A patch of leucine, isoleucine and proline bordered by charged residues poses a double problem: a binder has to cover the greasy side chains without stranding the polar groups around them. Such a patch, formed by helices and neighboring loops, was the site here, on a response regulator receiver protein from Chthoniobacter.

The target sequence, possibly one domain of the protein, was: MPTTILSPRASTAARTFRILAVDDDPNSTLLTKIALERTGRFAVCEVNDPHAAAAAARLFGPDLVVMDVDMPRLDGRAAALLIQSIAGLEEVPVLFVTSLIPEGTAASRNAFGWHGPLEKPVSPKRLARAIDHILQHGVLDS

The starting design, a helical minibinder of 72 residues, was: LARLARRIRRHAPDYPSATRLFDRLLPEFPSARSETKIGAIEEYLEMLLEVLLEAQARRARNAATGVDDDPN

Co-folded model of the target and the binder:
Amino acid sequence: MPTTILSPRASTAARTFRILAVDDDPNSTLLTKIALERTGRFAVCEVNDPHAAAAAARLFGPDLVVMDVDMPRLDGRAAALLIQSIAGLEEVPVLFVTSLIPEGTAASRNAFGWHGPLEKPVSPKRLARAIDHILQHGVLDS
Amino acid sequence: LARLARRIRRHAPDYPSATRLFDRLLPEFPSARSETKIGAIEEYLEMLLEVLLEAQARRARNAATGVDDDPN
């Protein structure tokens, strides 16, 4: 870009975080993509087949995964473990979302970097805030 | 809420992606039981309306200049 003296700006900022959105409902991943990418701080890769999530993560190199727990063909926790078994992604944070009311403290017992679950629908602003907080502080905000 | 949904429906016929997303969200209103769930759905509907209005404004500019960059 010979006509530009400066690096790209906010929508192409110095740091755009890569988010893998895994949900078997393509409308859910599309809403997530729209909500996050409009902030100018995220690039979202959608995965609607949970069995493809680990392969997609390997190619995409996510900074965070938004994972639906309630996928009928593969439990989101199993998909998260597969992603975290990939070299270089062992500590990738996973934010779980669910349509079900949580029963007890089932969240994040067995894996480093598991967060949530948040109950769907998670508003666009809440989702972006939760992701930012995890990326900055390593924990879900209250 | 009903007013927001009606505005979205008025604009949605020419934007099939937004129509699908709207139809996905609208049935959840009758089952919403908390202010948090209602607020989340309203935020998504407001986002979809904003996307529709931006697309319409882009089409109006493009019709005046002959450039077609409407992704819908």

All structures and binding outcomes described here were computed, and none was measured in an experiment. Each design was made from the best one so far, called the parent, and compared with it.

The first design carried E28D, which shortened an acidic side chain in the binder's second helix. The starting binder could not be placed reliably on the target, so E28 had no assignable partners. The ranking hardly moved. D28 made no consistent contact with the target, and the change was dropped.

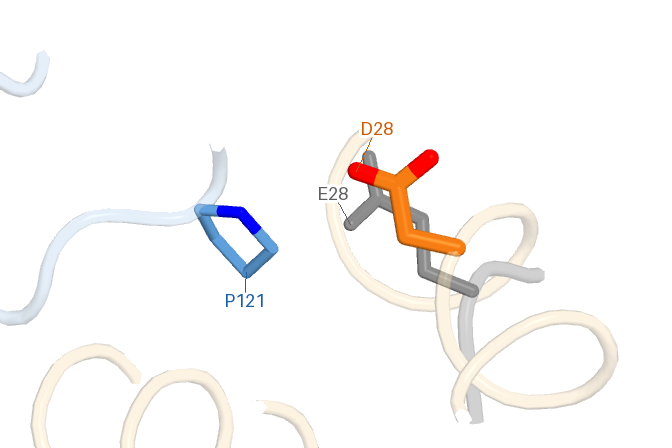
Binder change E28D near target P121, with the old side chain in gray, the new one in orange and the target in blue. Here and below, any dashes link polar atoms that lie close in one sampled model; the text follows the consensus of the predictions, so the two can differ.

E54Y exchanged an acid in the third helix, likewise without known partners, for an aromatic ring. This design ranked lower. Its position on the target remained uncertain, so no contact could explain the loss, and E54 stayed.

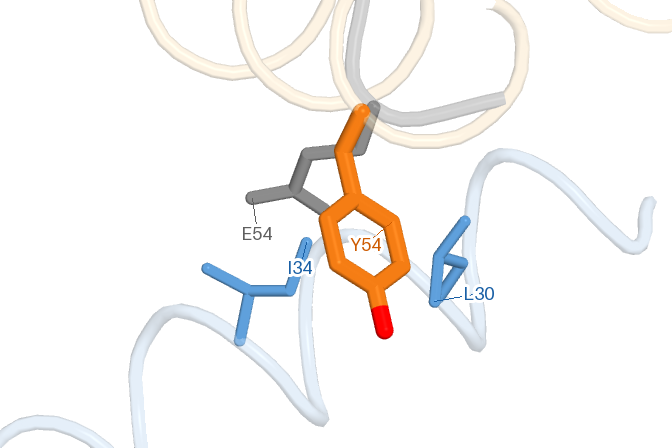
E54Y with target L30 and I34, the old binder laid onto the new pose.

A40G removed a methyl group from the third helix of the same unplaced parent. The calculation disfavored it and again found no dependable binding arrangement. Glycine tends to loosen helices, which may have been the cost. The alanine was kept.

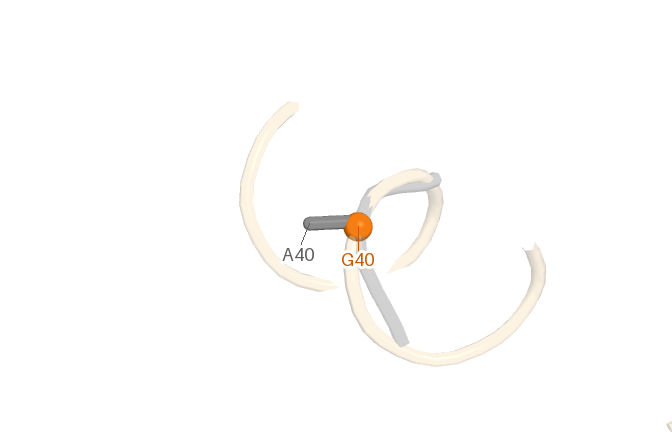
A40G, with the old binder laid onto the new pose and no target residue close enough to draw.

R24H replaced a long, positive side chain in the second helix, also with no defined contacts, by a compact ring. The change was predicted to improve binding. The binder now had a defined position, with its H24 resting against target N27. Histidine is less flexible than arginine and mostly uncharged, and may have fitted better against that small amide. This design became the parent.

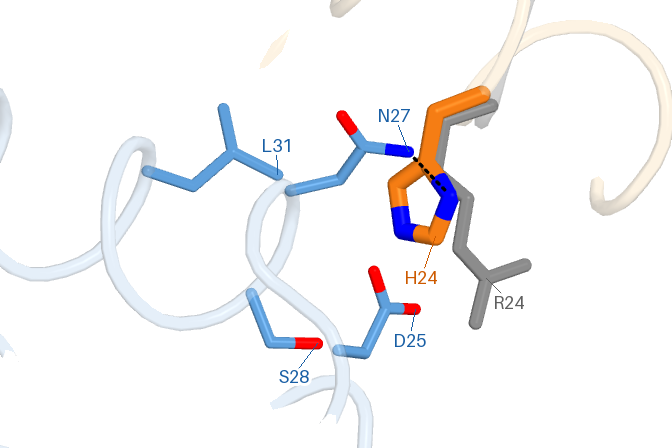
R24H with target D25, N27, S28 and L31.

A40V+E50P altered the third helix, where binder A40 lay against target P121 and S123, and binder E50 formed a salt bridge with target R38. The result was a large predicted loss, and the pair was discarded. The binder no longer docked convincingly. Proline could have broken the helix as well as removing the charge, and valine could have crowded a tight spot, but their effects could not be separated.

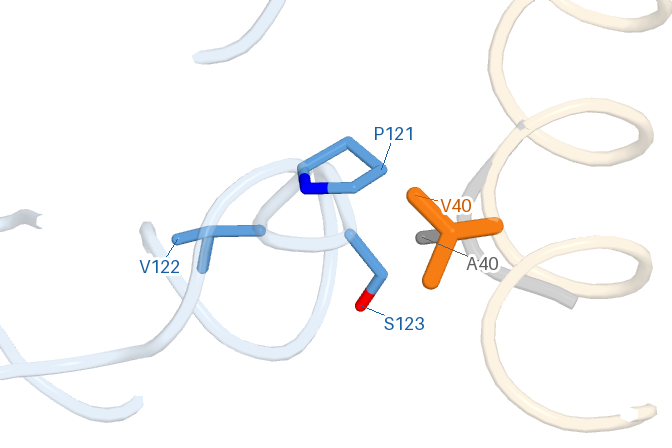
A40V with target P121, V122 and S123.

Y44F deleted a single hydroxyl group. Binder Y44 had nestled among target L31, V122, S123 and P124 and made a hydrogen bond to the backbone of V122. The design ranked below the parent. F44 touched the same residues but could not make the hydrogen bond, which suggested that this polar anchor added something beyond the packing of the ring. Tyrosine was retained.

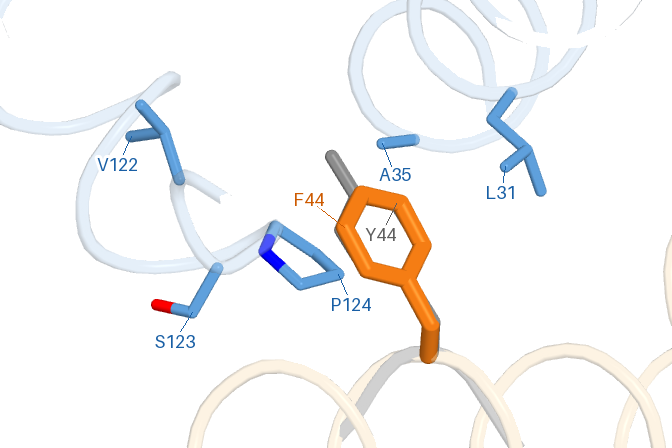
Y44F with target L31, A35, V122, S123 and P124.

H11T+A55D changed residues in the first and third helices, neither in regular contact with the target. Together they were predicted to impair binding. The new residues made no lasting contact either, so the interface offered no explanation. Threonine and aspartate are both modest helix formers and may have weakened the fold. Neither was adopted.

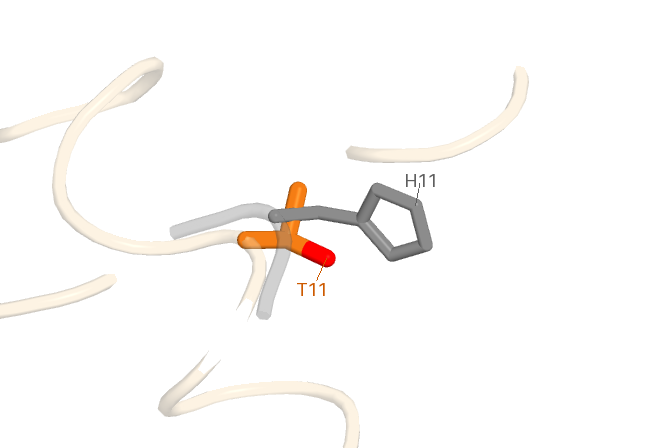
H11T, with no target residue close enough to draw.

V51T+E54T involved two partners of target R38: binder V51 packed against it, and binder E54 paired with its charge. This was a poorer predicted binder, and the parent stood. No reliable pose remained. Arginine offers both a hydrocarbon stem and a charged tip, and the threonines plausibly served these less well than a nonpolar residue and an acid, though neither change was tested alone.

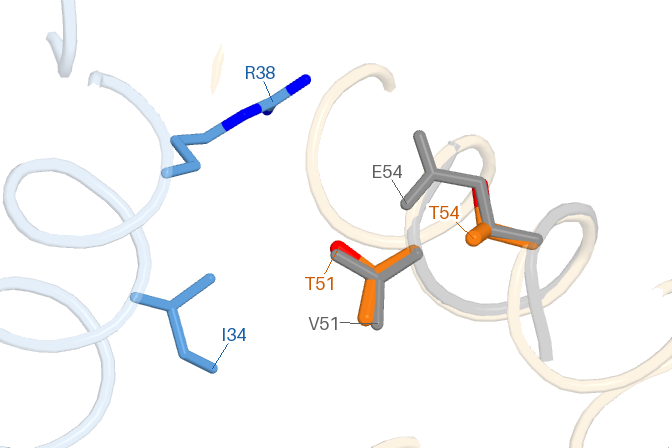
V51T+E54T with target I34 and R38.

D14A+Y44W removed a first-helix acid that had no steady partner and enlarged the ring lying on target L31, V122, S123 and P124. The calculation favored the pair, and both were carried forward. W44 packed against target L31, S123 and P124, reached A35, and kept the hydrogen bond to the V122 backbone. Elsewhere, binder I41 gained contact with target P121, while binder K37 lost its packing against target E119, and binder M47 against target P124. Tryptophan's broad ring and NH donor offered a likely explanation, although D14A may have contributed.

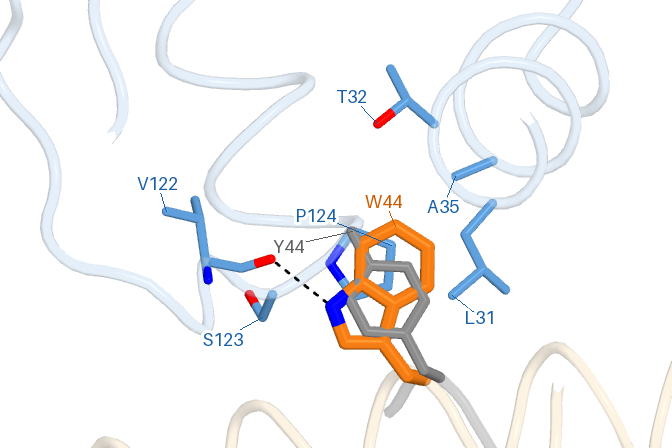
Y44W with target L31, T32, A35, V122, S123 and P124.

H24Q+W44Y replaced the histidine beside target N27 and returned tyrosine to the position between target L31 and P124. The design ranked far lower and was set aside. Its placement on the target became uncertain. Since an earlier parent had docked with Y44, losing the histidine probably added to the cost of the smaller ring.

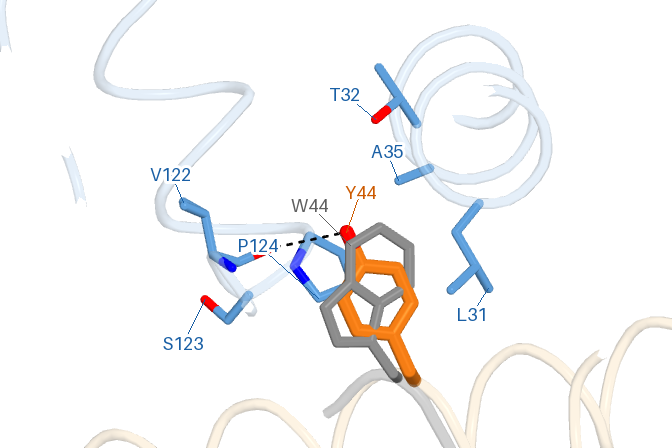
W44Y with target L31, T32, A35, V122, S123 and P124.

D23R+P27A changed two second-helix residues that did not consistently touch the target. The outcome was a predicted gain, making this the new parent. Binder R23 and A27 formed no steady contacts either, so any reason was probably indirect. Replacing proline might have regularized the helix carrying binder H24, and the charge reversal might also have helped.

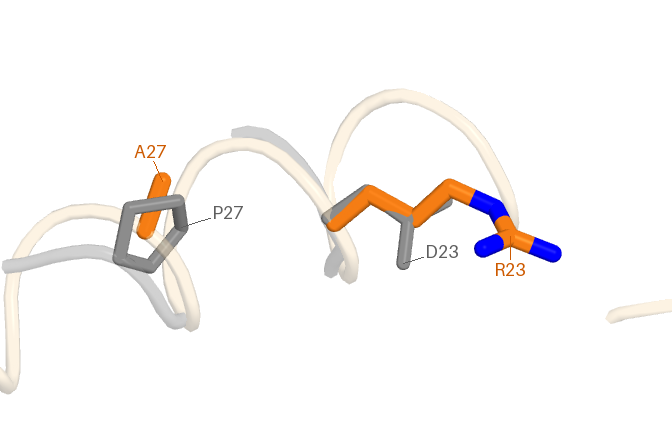
D23R+P27A, with no target residue near enough to show.

H24R+W44I restored arginine at the position touching target N27, and put a branched aliphatic group in place of the ring that spanned target L31, A35, S123 and P124. The calculation strongly disfavored it. Binder R24 formed a salt bridge with target D25, but I44 reached only target L31 and P124 and lacked the backbone hydrogen bond. Binder M47 regained target P124, whereas binder L25 lost target L31 and binder E54 lost its bridge to target R38. The new contacts apparently could not make up for a thinner interface center, and both changes were rejected.

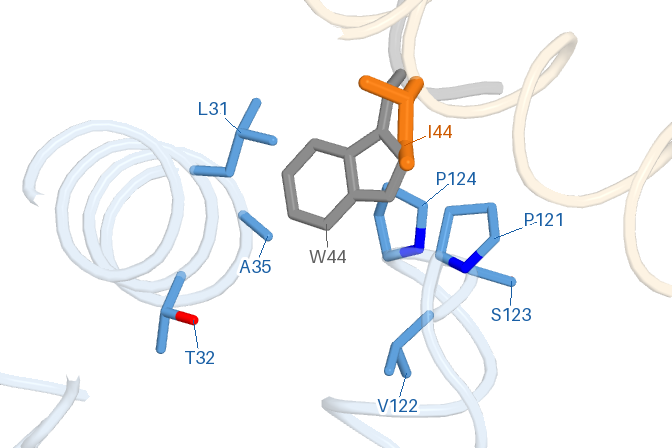
W44I with target L31, T32, A35, P121, V122, S123 and P124.

E50D shortened one of the acids paired with target R38. Predicted binding was essentially unchanged. D50 only grazed the arginine, suggesting that this salt bridge was dispensable, perhaps because binder E54 could supply another. The parent kept E50.

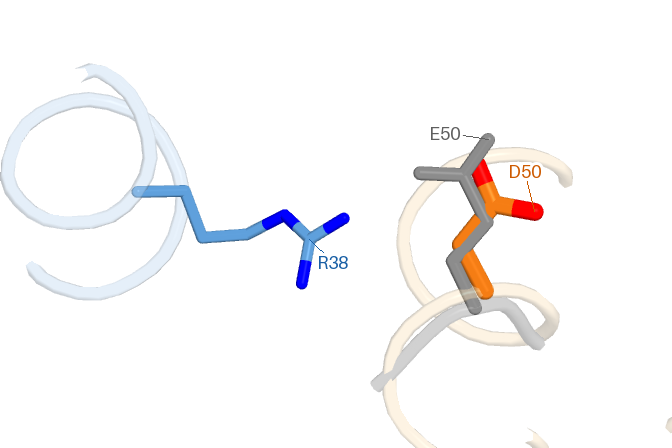
E50D with target R38.

F29L exchanged a second-helix aromatic residue, which had no stable target contact, for a smaller hydrophobic one. It ranked higher and was carried forward. Binder L29 had no regular partner on the target either, so contacts did not account for the gain. Leucine may have suited the helix or the binder's internal packing better.

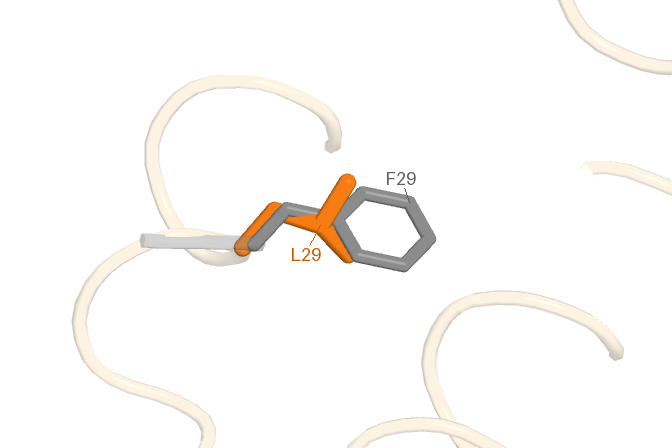
F29L, with no target residue within drawing distance.

I41V+E50D trimmed the isoleucine lying on target P121 and again shortened the acid bridged to target R38. The design ranked about level with the parent, which was retained. V41 still met the proline, while D50 scarcely reached the arginine. Both positions seemed to tolerate the loss of one carbon.

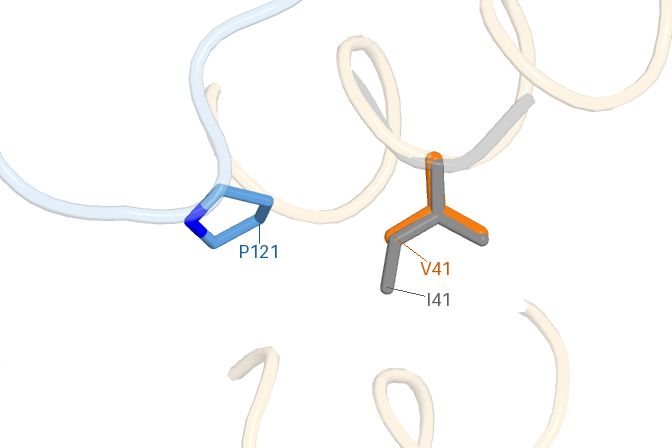
I41V with target P121.

L21V shortened a second-helix leucine that packed against target N27, L30 and L31. The change was predicted to impair binding and was not kept. V21 had the same neighbors, so the cause was not a missing partner. Valine may have filled the space less snugly, or its branching near the backbone may have suited the helix less well.

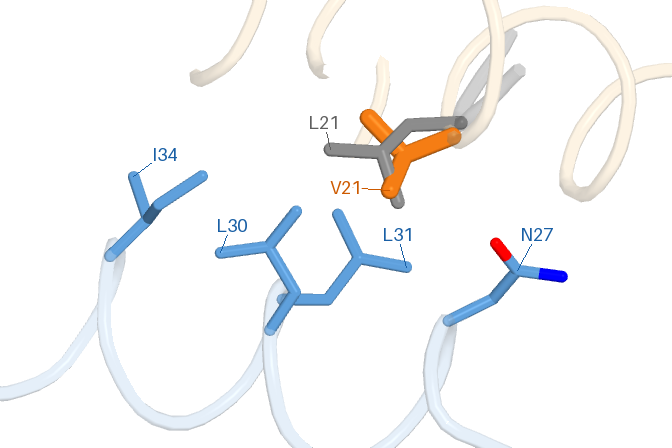
L21V with target N27, L30, L31 and I34.

The best design overall was D14A+D23R+R24H+P27A+F29L+Y44W, which ranked far above the start and had a confidently predicted interface. Its sequence was: LARLARRIRRHAPAYPSATRLFRHLLAELPSARSETKIGAIEEWLEMLLEVLLEAQARRARNAATGVDDDPN

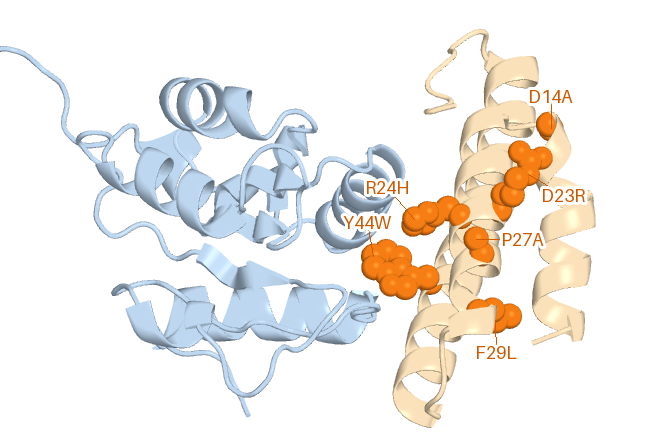
The final complex, with the target in pale blue, the binder in pale orange and the side chains that differ from the start as orange spheres.

Against this target, the predictions favored a large aromatic side chain with a hydrogen bond donor at binder position 44, covering target L31, A35, S123 and P124 while bonding to the V122 backbone. The highest-ranked designs had tryptophan there. On the binder's second helix, they favored histidine at 24 against target N27 and leucine at 21, with binder L25 adding cover over target L31.

The third helix supplied the rest of the modelled interface. Binder A40 and I41 offered nonpolar surfaces to target P121, and binder M47 lay across target I34, A35 and R38. Among the polar contacts, binder K37 paired with target E119 in the final complex, and binder E43 hydrogen bonded to target S123, although K37, E43 and M47 were never varied. Binder E50, V51 and E54 surrounded target R38 with acidic and nonpolar groups, and a shorter acid at 50 was tolerated.

The predictions argued against removing the donor or the ring at binder position 44, shortening L21, and the combinations that replaced H24 or both V51 and E54. Designs that put glycine, proline or threonine into the helices also ranked lower, while F29L and D23R+P27A ranked higher without steady target contacts of their own, suggesting that the helices supporting the interface deserved attention too.